Designing a nanobody against an archaeal RelE/ParE family toxin

The target was a type II toxin-antitoxin system RelE/ParE family toxin from Archaea.

Target sequence: MYEIIFSRKAAKFISGLPKKYREKIKNILENLRENPYAYPYKKIKGEVNVYRIRIGRYRLLYEVDKKNGRIIVLKIDKRERVYE

Starting nanobody, numbered sequentially along the chain: QVQLVESGGGLVQAGGSLRLSCAASGFTISVHQARWYRQAPGKEREWVAAITYFYGSTYYADSVKGRFTISRDNAKNTVYLQMNSLKPEDTAVYYCNVEESPEGRRVEEYWGQGTQVTVSA

Predicted structure:
Amino acid sequence: MYEIIFSRKAAKFISGLPKKYREKIKNILENLRENPYAYPYKKIKGEVNVYRIRIGRYRLLYEVDKKNGRIIVLKIDKRERVYE
Amino acid sequence: QVQLVESGGGLVQAGGSLRLSCAASGFTISVHQARWYRQAPGKEREWVAAITYFYGSTYYADSVKGRFTISRDNAKNTVYLQMNSLKPEDTAVYYCNVEESPEGRRVEEYWGQGTQVTVSA
Repeated sequence: MYEIIFSRKAAKFISGLPKKYREKIKNILENLRENPYAYPYKKIKGEVNVYRIRIGRYRLLYEVDKKNGRIIVLKIDKRERVYE
Repeated sequence: QVQLVESGGGLVQAGGSLRLSCAASGFTISVHQARWYRQAPGKEREWVAAITYFYGSTYYADSVKGRFTISRDNAKNTVYLQMNSLKPEDTAVYYCNVEESPEGRRVEEYWGQGTQVTVSA
């Protein structure tokens, strides 16, 4: 089972979220601890073991460090709508 | 500058209680997993308790289950260890620990200076 570590940027973003969204993200992170590949992920081009998943209106970027048994939450941001 | 500062230790009789505090500065502790460790003289540092990220689950070493409670107060940027029904074997220096990846990729490990807990028979 992996340990979850946060970047400052990710931690700051999470601390500003309403409780219900923090709980949703928590549940997803708990599942990632069991299986880092459990959700429909995109592997980030040009990076080793960096993945992105969609959580409702948010995107979560994370690294899987198998050697040290860690998932590092690099960034969480809100998805933008596409306009012309 | 990142700093963790433990306080609240002291001398107490067996059966007594103490509350330890771990105050953080230089970063926000509230989201991160936090841990308490202790080290008795001549022994290796041992894990005692953890509170997972966010308002997460709490975990305890078997030797302290039912007697110790870890918690946090985000407004005070502080993690606590409530220690009840203390025993002489709980005598140790208690340390808090937090890990974060400030800029991503590199994990930084933070420790406080420790606070002495002495439990007399």

All structures and binding changes were computed from modelled interfaces, not measured.

The first design, Phe54Val/Tyr55Phe, was computed to be strongly negative for binding relative to the starting nanobody. In the binder's CDR2, Phe54 had nestled among target Phe6, Ile14, Ile25, Lys26 and Leu29, while Tyr55 lay against target Arg22. The variant could not be placed reliably. Valine may have left that largely hydrophobic patch underfilled.

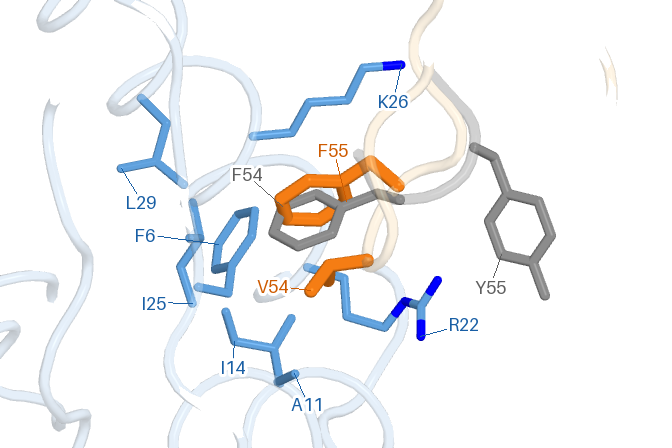
Phe54Val/Tyr55Phe near target Phe6, Ile14 and Arg22, with old side chains gray, new ones orange and target residues blue. Throughout, dashed lines are the polar contacts of just the one model drawn; only those that persist from model to model count as bonds in the text.

The model suggested that Tyr53Phe/Phe54Tyr left affinity lower than before. Without a hydroxyl, binder residue 53 kept its neighbors but lost its hydrogen bonds to target Glu30. With one, residue 54 left the hydrophobic patch and bonded to target Arg22, plausibly because burying an unpaired hydroxyl is costly.

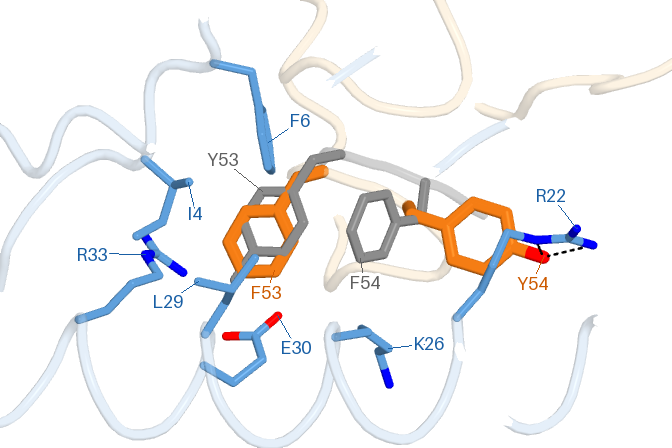
Tyr53Phe/Phe54Tyr with target Phe6, Arg22, Leu29 and Glu30.

According to the prediction, Phe27Trp/Ser30Asn/Arg105Asn/Val107Leu bound much worse than the starting nanobody. The two CDR1 positions had made little or no contact. In CDR3, Arg105 had formed salt bridges with target Glu47 and Glu63, and Val107 had rested against target Ile5 and Arg70. Neutral asparagine cannot form salt bridges, but no dependable structure emerged to locate the cause.

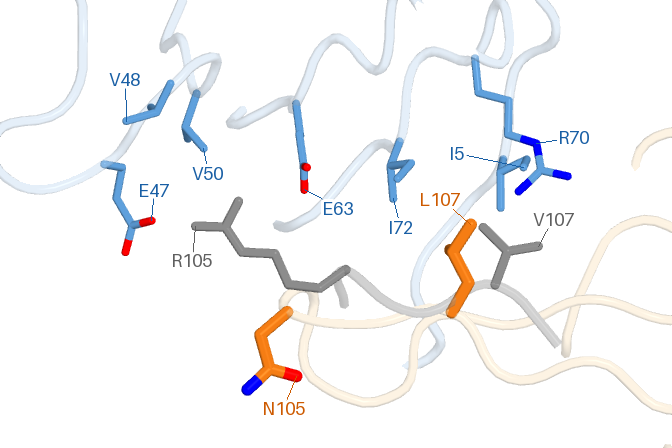
Val107Leu and Arg105Asn with target Ile5, Glu47, Glu63 and Arg70.

What Arg35His/Phe54Trp did to predicted binding was reduce it sharply, leaving no credible complex. The binder's Arg35, in CDR1, had paired with target Glu3, and histidine is shorter and mostly uncharged. Tryptophan may also have been too bulky for the space Phe54 occupied. The starting nanobody remained the best design so far.

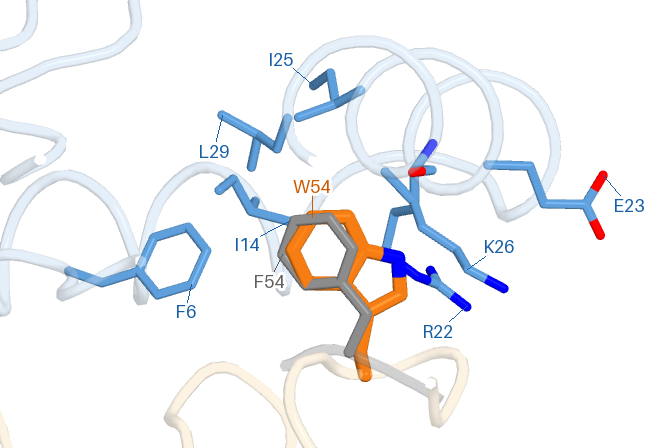
Phe54Trp with target Phe6, Ile14, Ile25 and Leu29.

Val31Asp/Thr52Glu/Phe54Val/Glu99Ile was computed to be strongly positive for binding, and all four edits were carried forward. In CDR3, Glu99 had sat near the like charge of target Glu3, whereas Ile99 made a nonpolar contact with target Ile5. The binder also shifted. Asp31 gave up the contacts valine had made around target Phe6, Ala11 and Ile14, Val54 took over those residues, and Glu52 newly grazed target Phe6.

Relief of charge repulsion was a plausible contributor, though no edit was isolated. Phe54Val had also appeared in the first design, so its value seemed to depend on the accompanying edits and the binder's position.

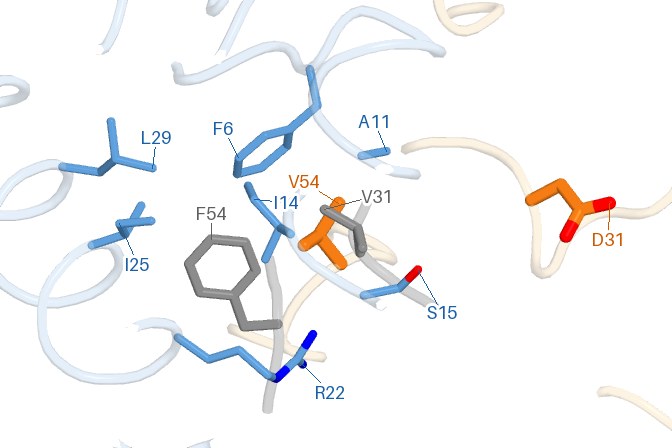
Phe54Val and Val31Asp with target Phe6, Ala11, Ile14 and Ser15.

The model suggested that Val54Leu/Tyr59Trp lowered affinity relative to this new best design. The binder shifted again, and Leu54 held none of valine's contacts. In CDR2, Tyr59 had hydrogen-bonded to target Glu30 and leaned against target Arg33. Tryptophan spread further, reaching target Ile4, Phe6, Lys26 and Leu29, but lost the hydrogen bond. The broader contact apparently did not repay what was displaced.

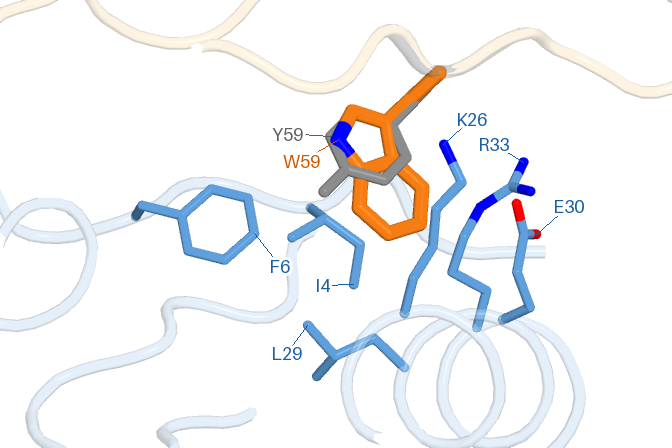
Tyr59Trp with target Phe6, Leu29, Glu30 and Arg33, the old binder laid onto the new pose.

According to the prediction, Arg35His/Tyr59Gln/Ser101Tyr/Glu103Tyr bound far worse than the best design so far. The binder's His35 kept a hydrogen bond to target Glu3 but no salt bridge, and Gln59 bonded to target Arg33 while abandoning Glu30. In CDR3, Tyr103 lost glutamate's salt bridge with target Arg8. Tyr101 reached target Ile5, Ser7 and Ile72, much more contact than serine had made, but this probably could not offset the losses at charged residues.

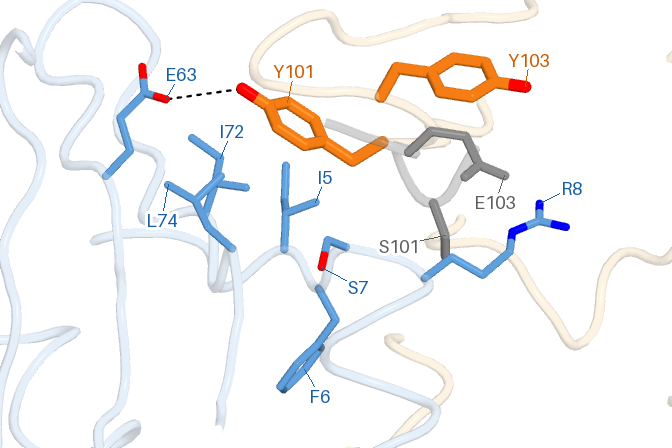
Ser101Tyr and Glu103Tyr with target Ile5, Ser7, Arg8 and Ile72.

The predicted effect of His32Asp/Val107Glu was a large reduction in binding. Both new acids formed salt bridges, Asp32 in CDR1 with target Arg8, which histidine had only brushed, and Glu107 with target Arg70. However, Glu107 also approached target Asp65 and lay against hydrophobic Ile72, valine's former partner. The binder's Glu103 meanwhile lost its own bridge to Arg8. Repulsion and the cost of shielding a charge from water may have outweighed the new pairs.

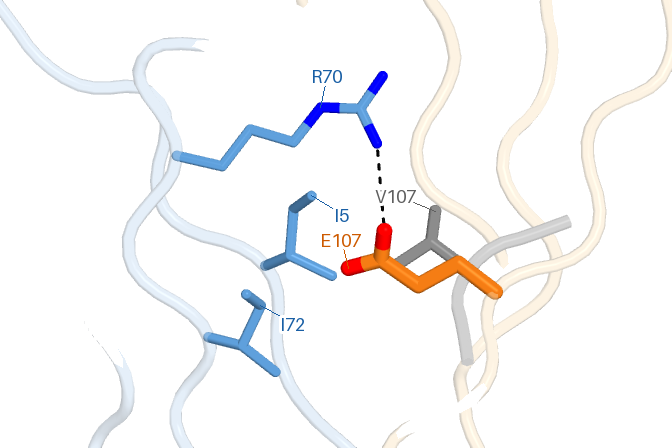
Val107Glu with target Ile5, Arg70 and Ile72.

Computed against the best design so far, Ala50Arg/Glu109Asp was negative for binding. In CDR2, Arg50 pressed against target Glu3, which alanine had hardly reached, but came near the positive charge of target Arg33. In CDR3, the shorter Asp109 lost glutamate's salt bridge with target Arg70. Either change could have mattered, despite a new bridge between binder Glu52 and target Arg33.

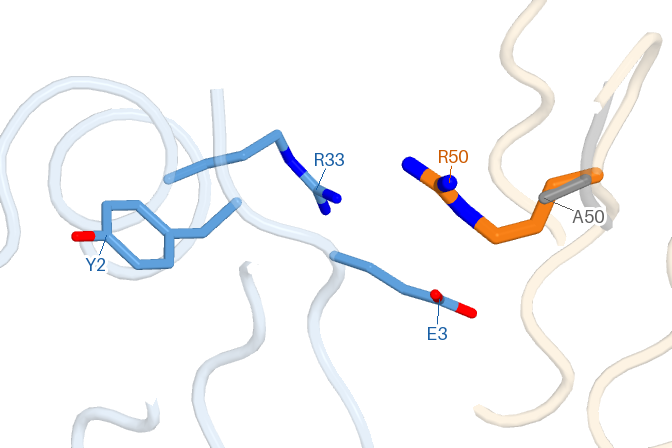
Ala50Arg with target Tyr2, Glu3 and Arg33.

The model suggested that Arg35Tyr/Ala50Gly/Tyr53Arg/Pro102Tyr left affinity far lower than before, and it found no trustworthy arrangement. The edits removed the binder's salt bridge to target Glu3, the ring beside target Ala11, and the CDR3 proline whose backbone bonded to that of target Arg8. Glycine also made CDR2 more flexible. With so much disturbed, no single cause could be assigned.

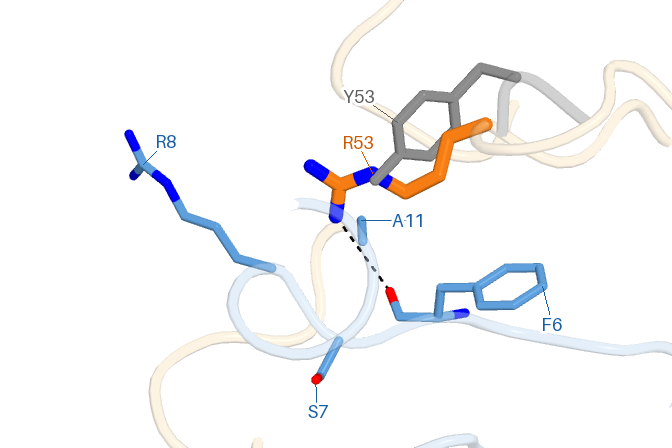
Tyr53Arg with target Phe6, Ser7, Arg8 and Ala11.

According to the prediction, Ser57Gly/Ser101Gly bound worse than the best design so far. The binder's Ser57, in CDR2, had skimmed target Lys26 and Glu30, and Ser101 had skimmed target Phe6 and Arg8. Gly57 made no lasting contact, while Gly101 gained a backbone hydrogen bond to Arg8. These contacts did not explain the decline, although glycines can make loops costlier to order.

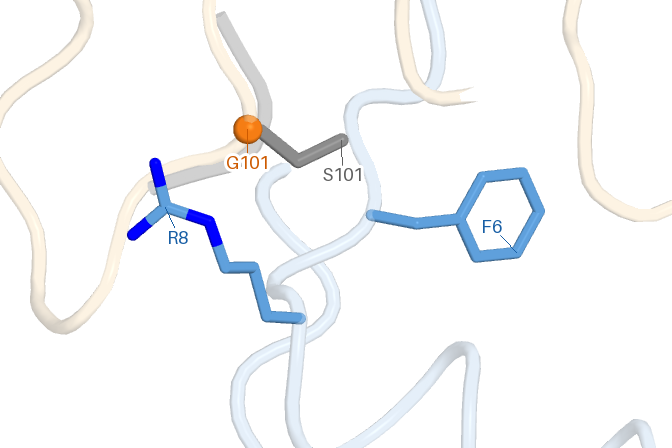
Ser101Gly with target Phe6 and Arg8.

What Tyr55Phe/Val107Ile did to predicted binding was improve it, and both edits were kept. The binder's Tyr55 had lain among target Phe6, Ile14, Arg22 and Lys26, hydrogen-bonding to the backbone of the last two. Phenylalanine gave up those bonds, kept the neighbors and added target Ile25. Ile107 stayed against target Ile72. A plain ring may have suited this hydrophobic patch better, but the edits were not separated, and Tyr55Phe had also been part of the poorly rated first design.

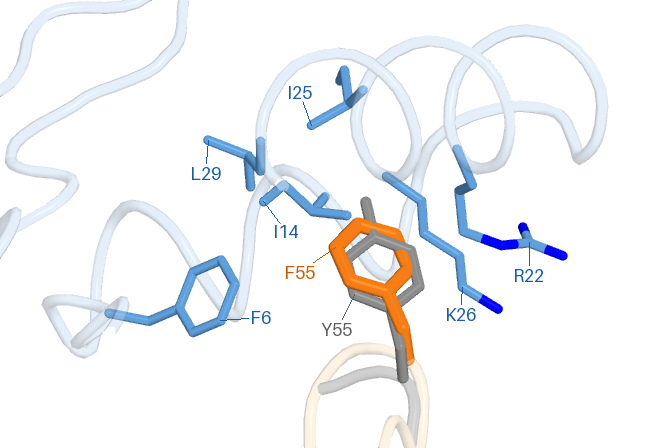
Tyr55Phe with target Phe6, Ile14, Arg22, Ile25 and Lys26.

Phe55Val/Ser57Arg was computed to be strongly negative for binding relative to the updated design, and yielded no reliable complex. Valine probably could not span the patch that the binder's Phe55 had covered. Arginine also put a long, positive side chain where serine had lightly touched target Lys26 and Glu30, so crowding or repulsion from the lysine was possible.

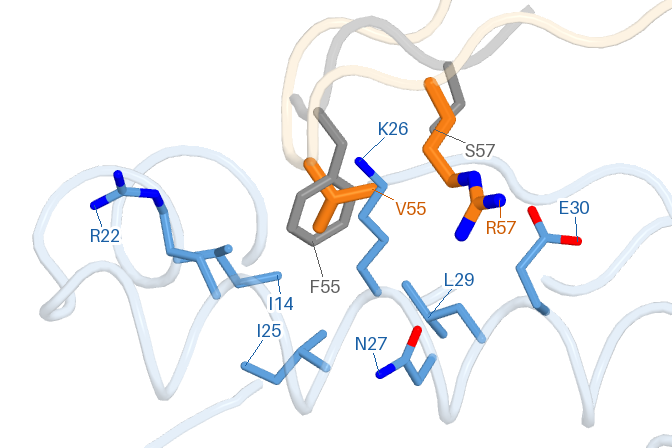
Phe55Val/Ser57Arg with target Ile14, Ile25, Lys26 and Glu30.

The model suggested that Gln33Asn/Glu103Asp left affinity higher than before, making this the best design so far. In CDR1, Asn33 kept glutamine's hydrogen bonds to target Glu3 and the backbone of target Ile4. The binder's Glu103 had by then no steady partner, and Asp103 only grazed target Ser7. Elsewhere, the backbone bond to target Arg8 passed from binder Ser101 to Pro102, Ile107 met target Arg70, and Arg105 lost its bridge to target Glu63. The contacts did not clearly explain the gain, though the shorter amide may have made the same bonds with less loss of freedom.

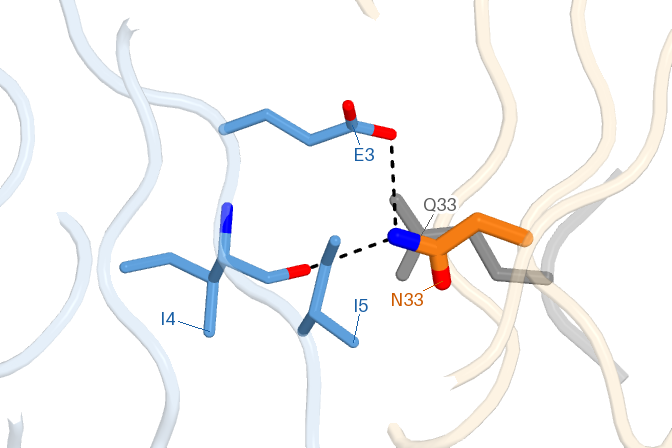
Gln33Asn with target Glu3, Ile4 and Ile5.

According to the prediction, Tyr53Gly/Ser101Asp/Gly104Glu/Glu109Asp bound much worse than that design. The binder's Gly53 lost tyrosine's contacts with target Phe6 and Ala11, and Asp109 lost a faint touch on target Arg70. In CDR3, Asp101 settled against target Ser7 and Ile72 and took over the backbone bond to Arg8, while Glu104 gained a salt bridge with target Lys9. Losing the ring and placing an acid beside isoleucine may have cost more than these gains supplied.

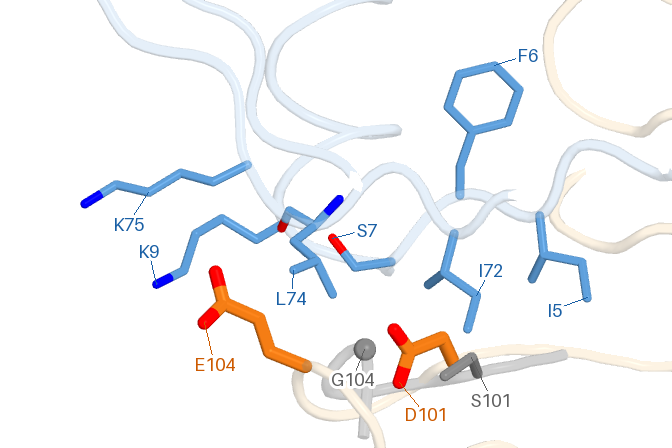
Ser101Asp and Gly104Glu with target Ser7, Lys9 and Ile72.

What Tyr59His/Gly104Arg did to predicted binding was reduce it greatly. Like glutamine earlier, the binder's His59 bonded to target Arg33 and lost Glu30. Arg104 reached target Glu47 and Leu74, where glycine had made only light contacts nearby, but binder Pro102 lost its backbone bond to target Arg8 and Glu52 moved near the like charge of target Glu30. Both the tyrosine's reach and the glycine's flexibility may have been missed.

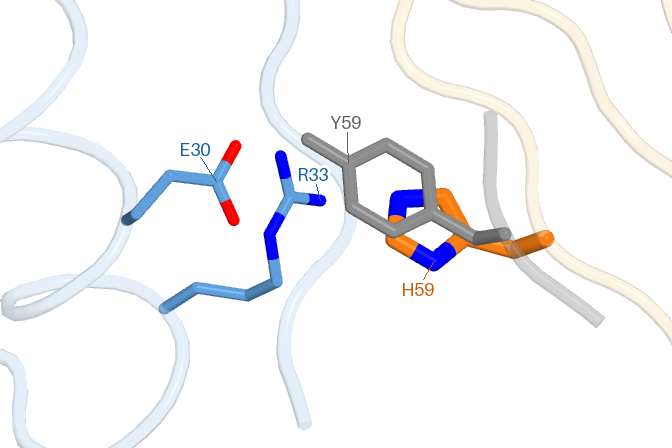
Tyr59His with target Glu30 and Arg33.

Computed against the best design so far, Asn33Gln/Arg35Tyr was strongly negative for binding. The binder's Gln33 kept the bond to the backbone of target Ile4 and touched Ile5, but no longer bonded to Glu3. Tyr35 lay against target Glu3 without a salt bridge. Glutamine had bonded to Glu3 in earlier designs containing Arg35, so losing the arginine was the likelier main cause.

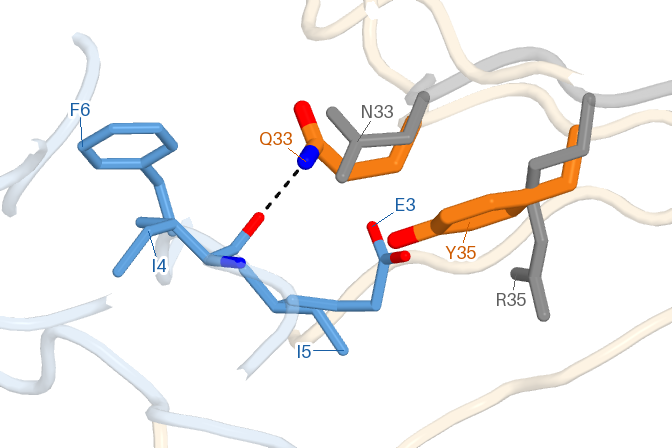
Asn33Gln/Arg35Tyr with target Glu3, Ile4, Ile5 and Phe6.

The best design overall carried Val31Asp/Gln33Asn/Thr52Glu/Phe54Val/Tyr55Phe/Glu99Ile/Glu103Asp/Val107Ile. It was predicted to bind far better than the starting nanobody, with a confidently modelled interface.

Final sequence: QVQLVESGGGLVQAGGSLRLSCAASGFTISDHNARWYRQAPGKEREWVAAIEYVFGSTYYADSVKGRFTISRDNAKNTVYLQMNSLKPEDTAVYYCNVIESPDGRRIEEYWGQGTQVTVSA

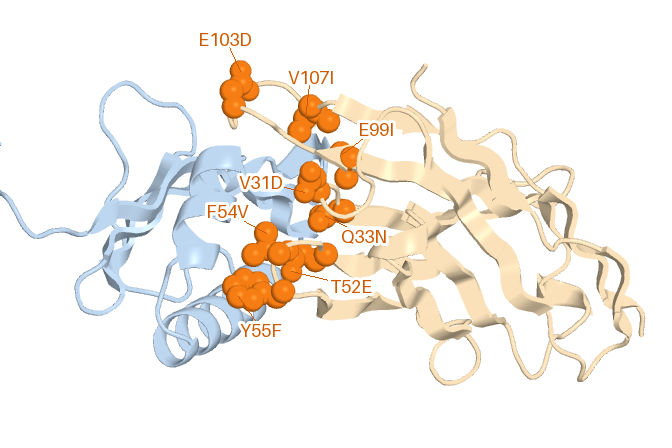
The final complex, with the target pale blue, the binder pale orange and side chains that differ from the start as orange spheres.

Taken together, the predictions favored hydrophobic cover from CDR2 over target Phe6, Ala11, Ile14 and Ile25, supplied by binder Tyr53, a compact Val54 and an aromatic Phe55. At target Glu3 they favored a short amide at binder position 33, arginine at 35, and isoleucine rather than an acid at 99, against target Ile5. They also favored binder Tyr59 bonding to target Glu30, Glu100 and the Pro102 backbone holding target Arg8, and a branched nonpolar residue at 107 near target Arg70 and Ile72.

The predictions disfavored designs that replaced binder Arg35, Tyr53 or Tyr59, shrank the ring at 55, introduced glycines, or put acids against target Ile72. New salt bridges often failed to compensate when established contacts were lost. Because every design combined edits, these preferences remained inferences about individual positions.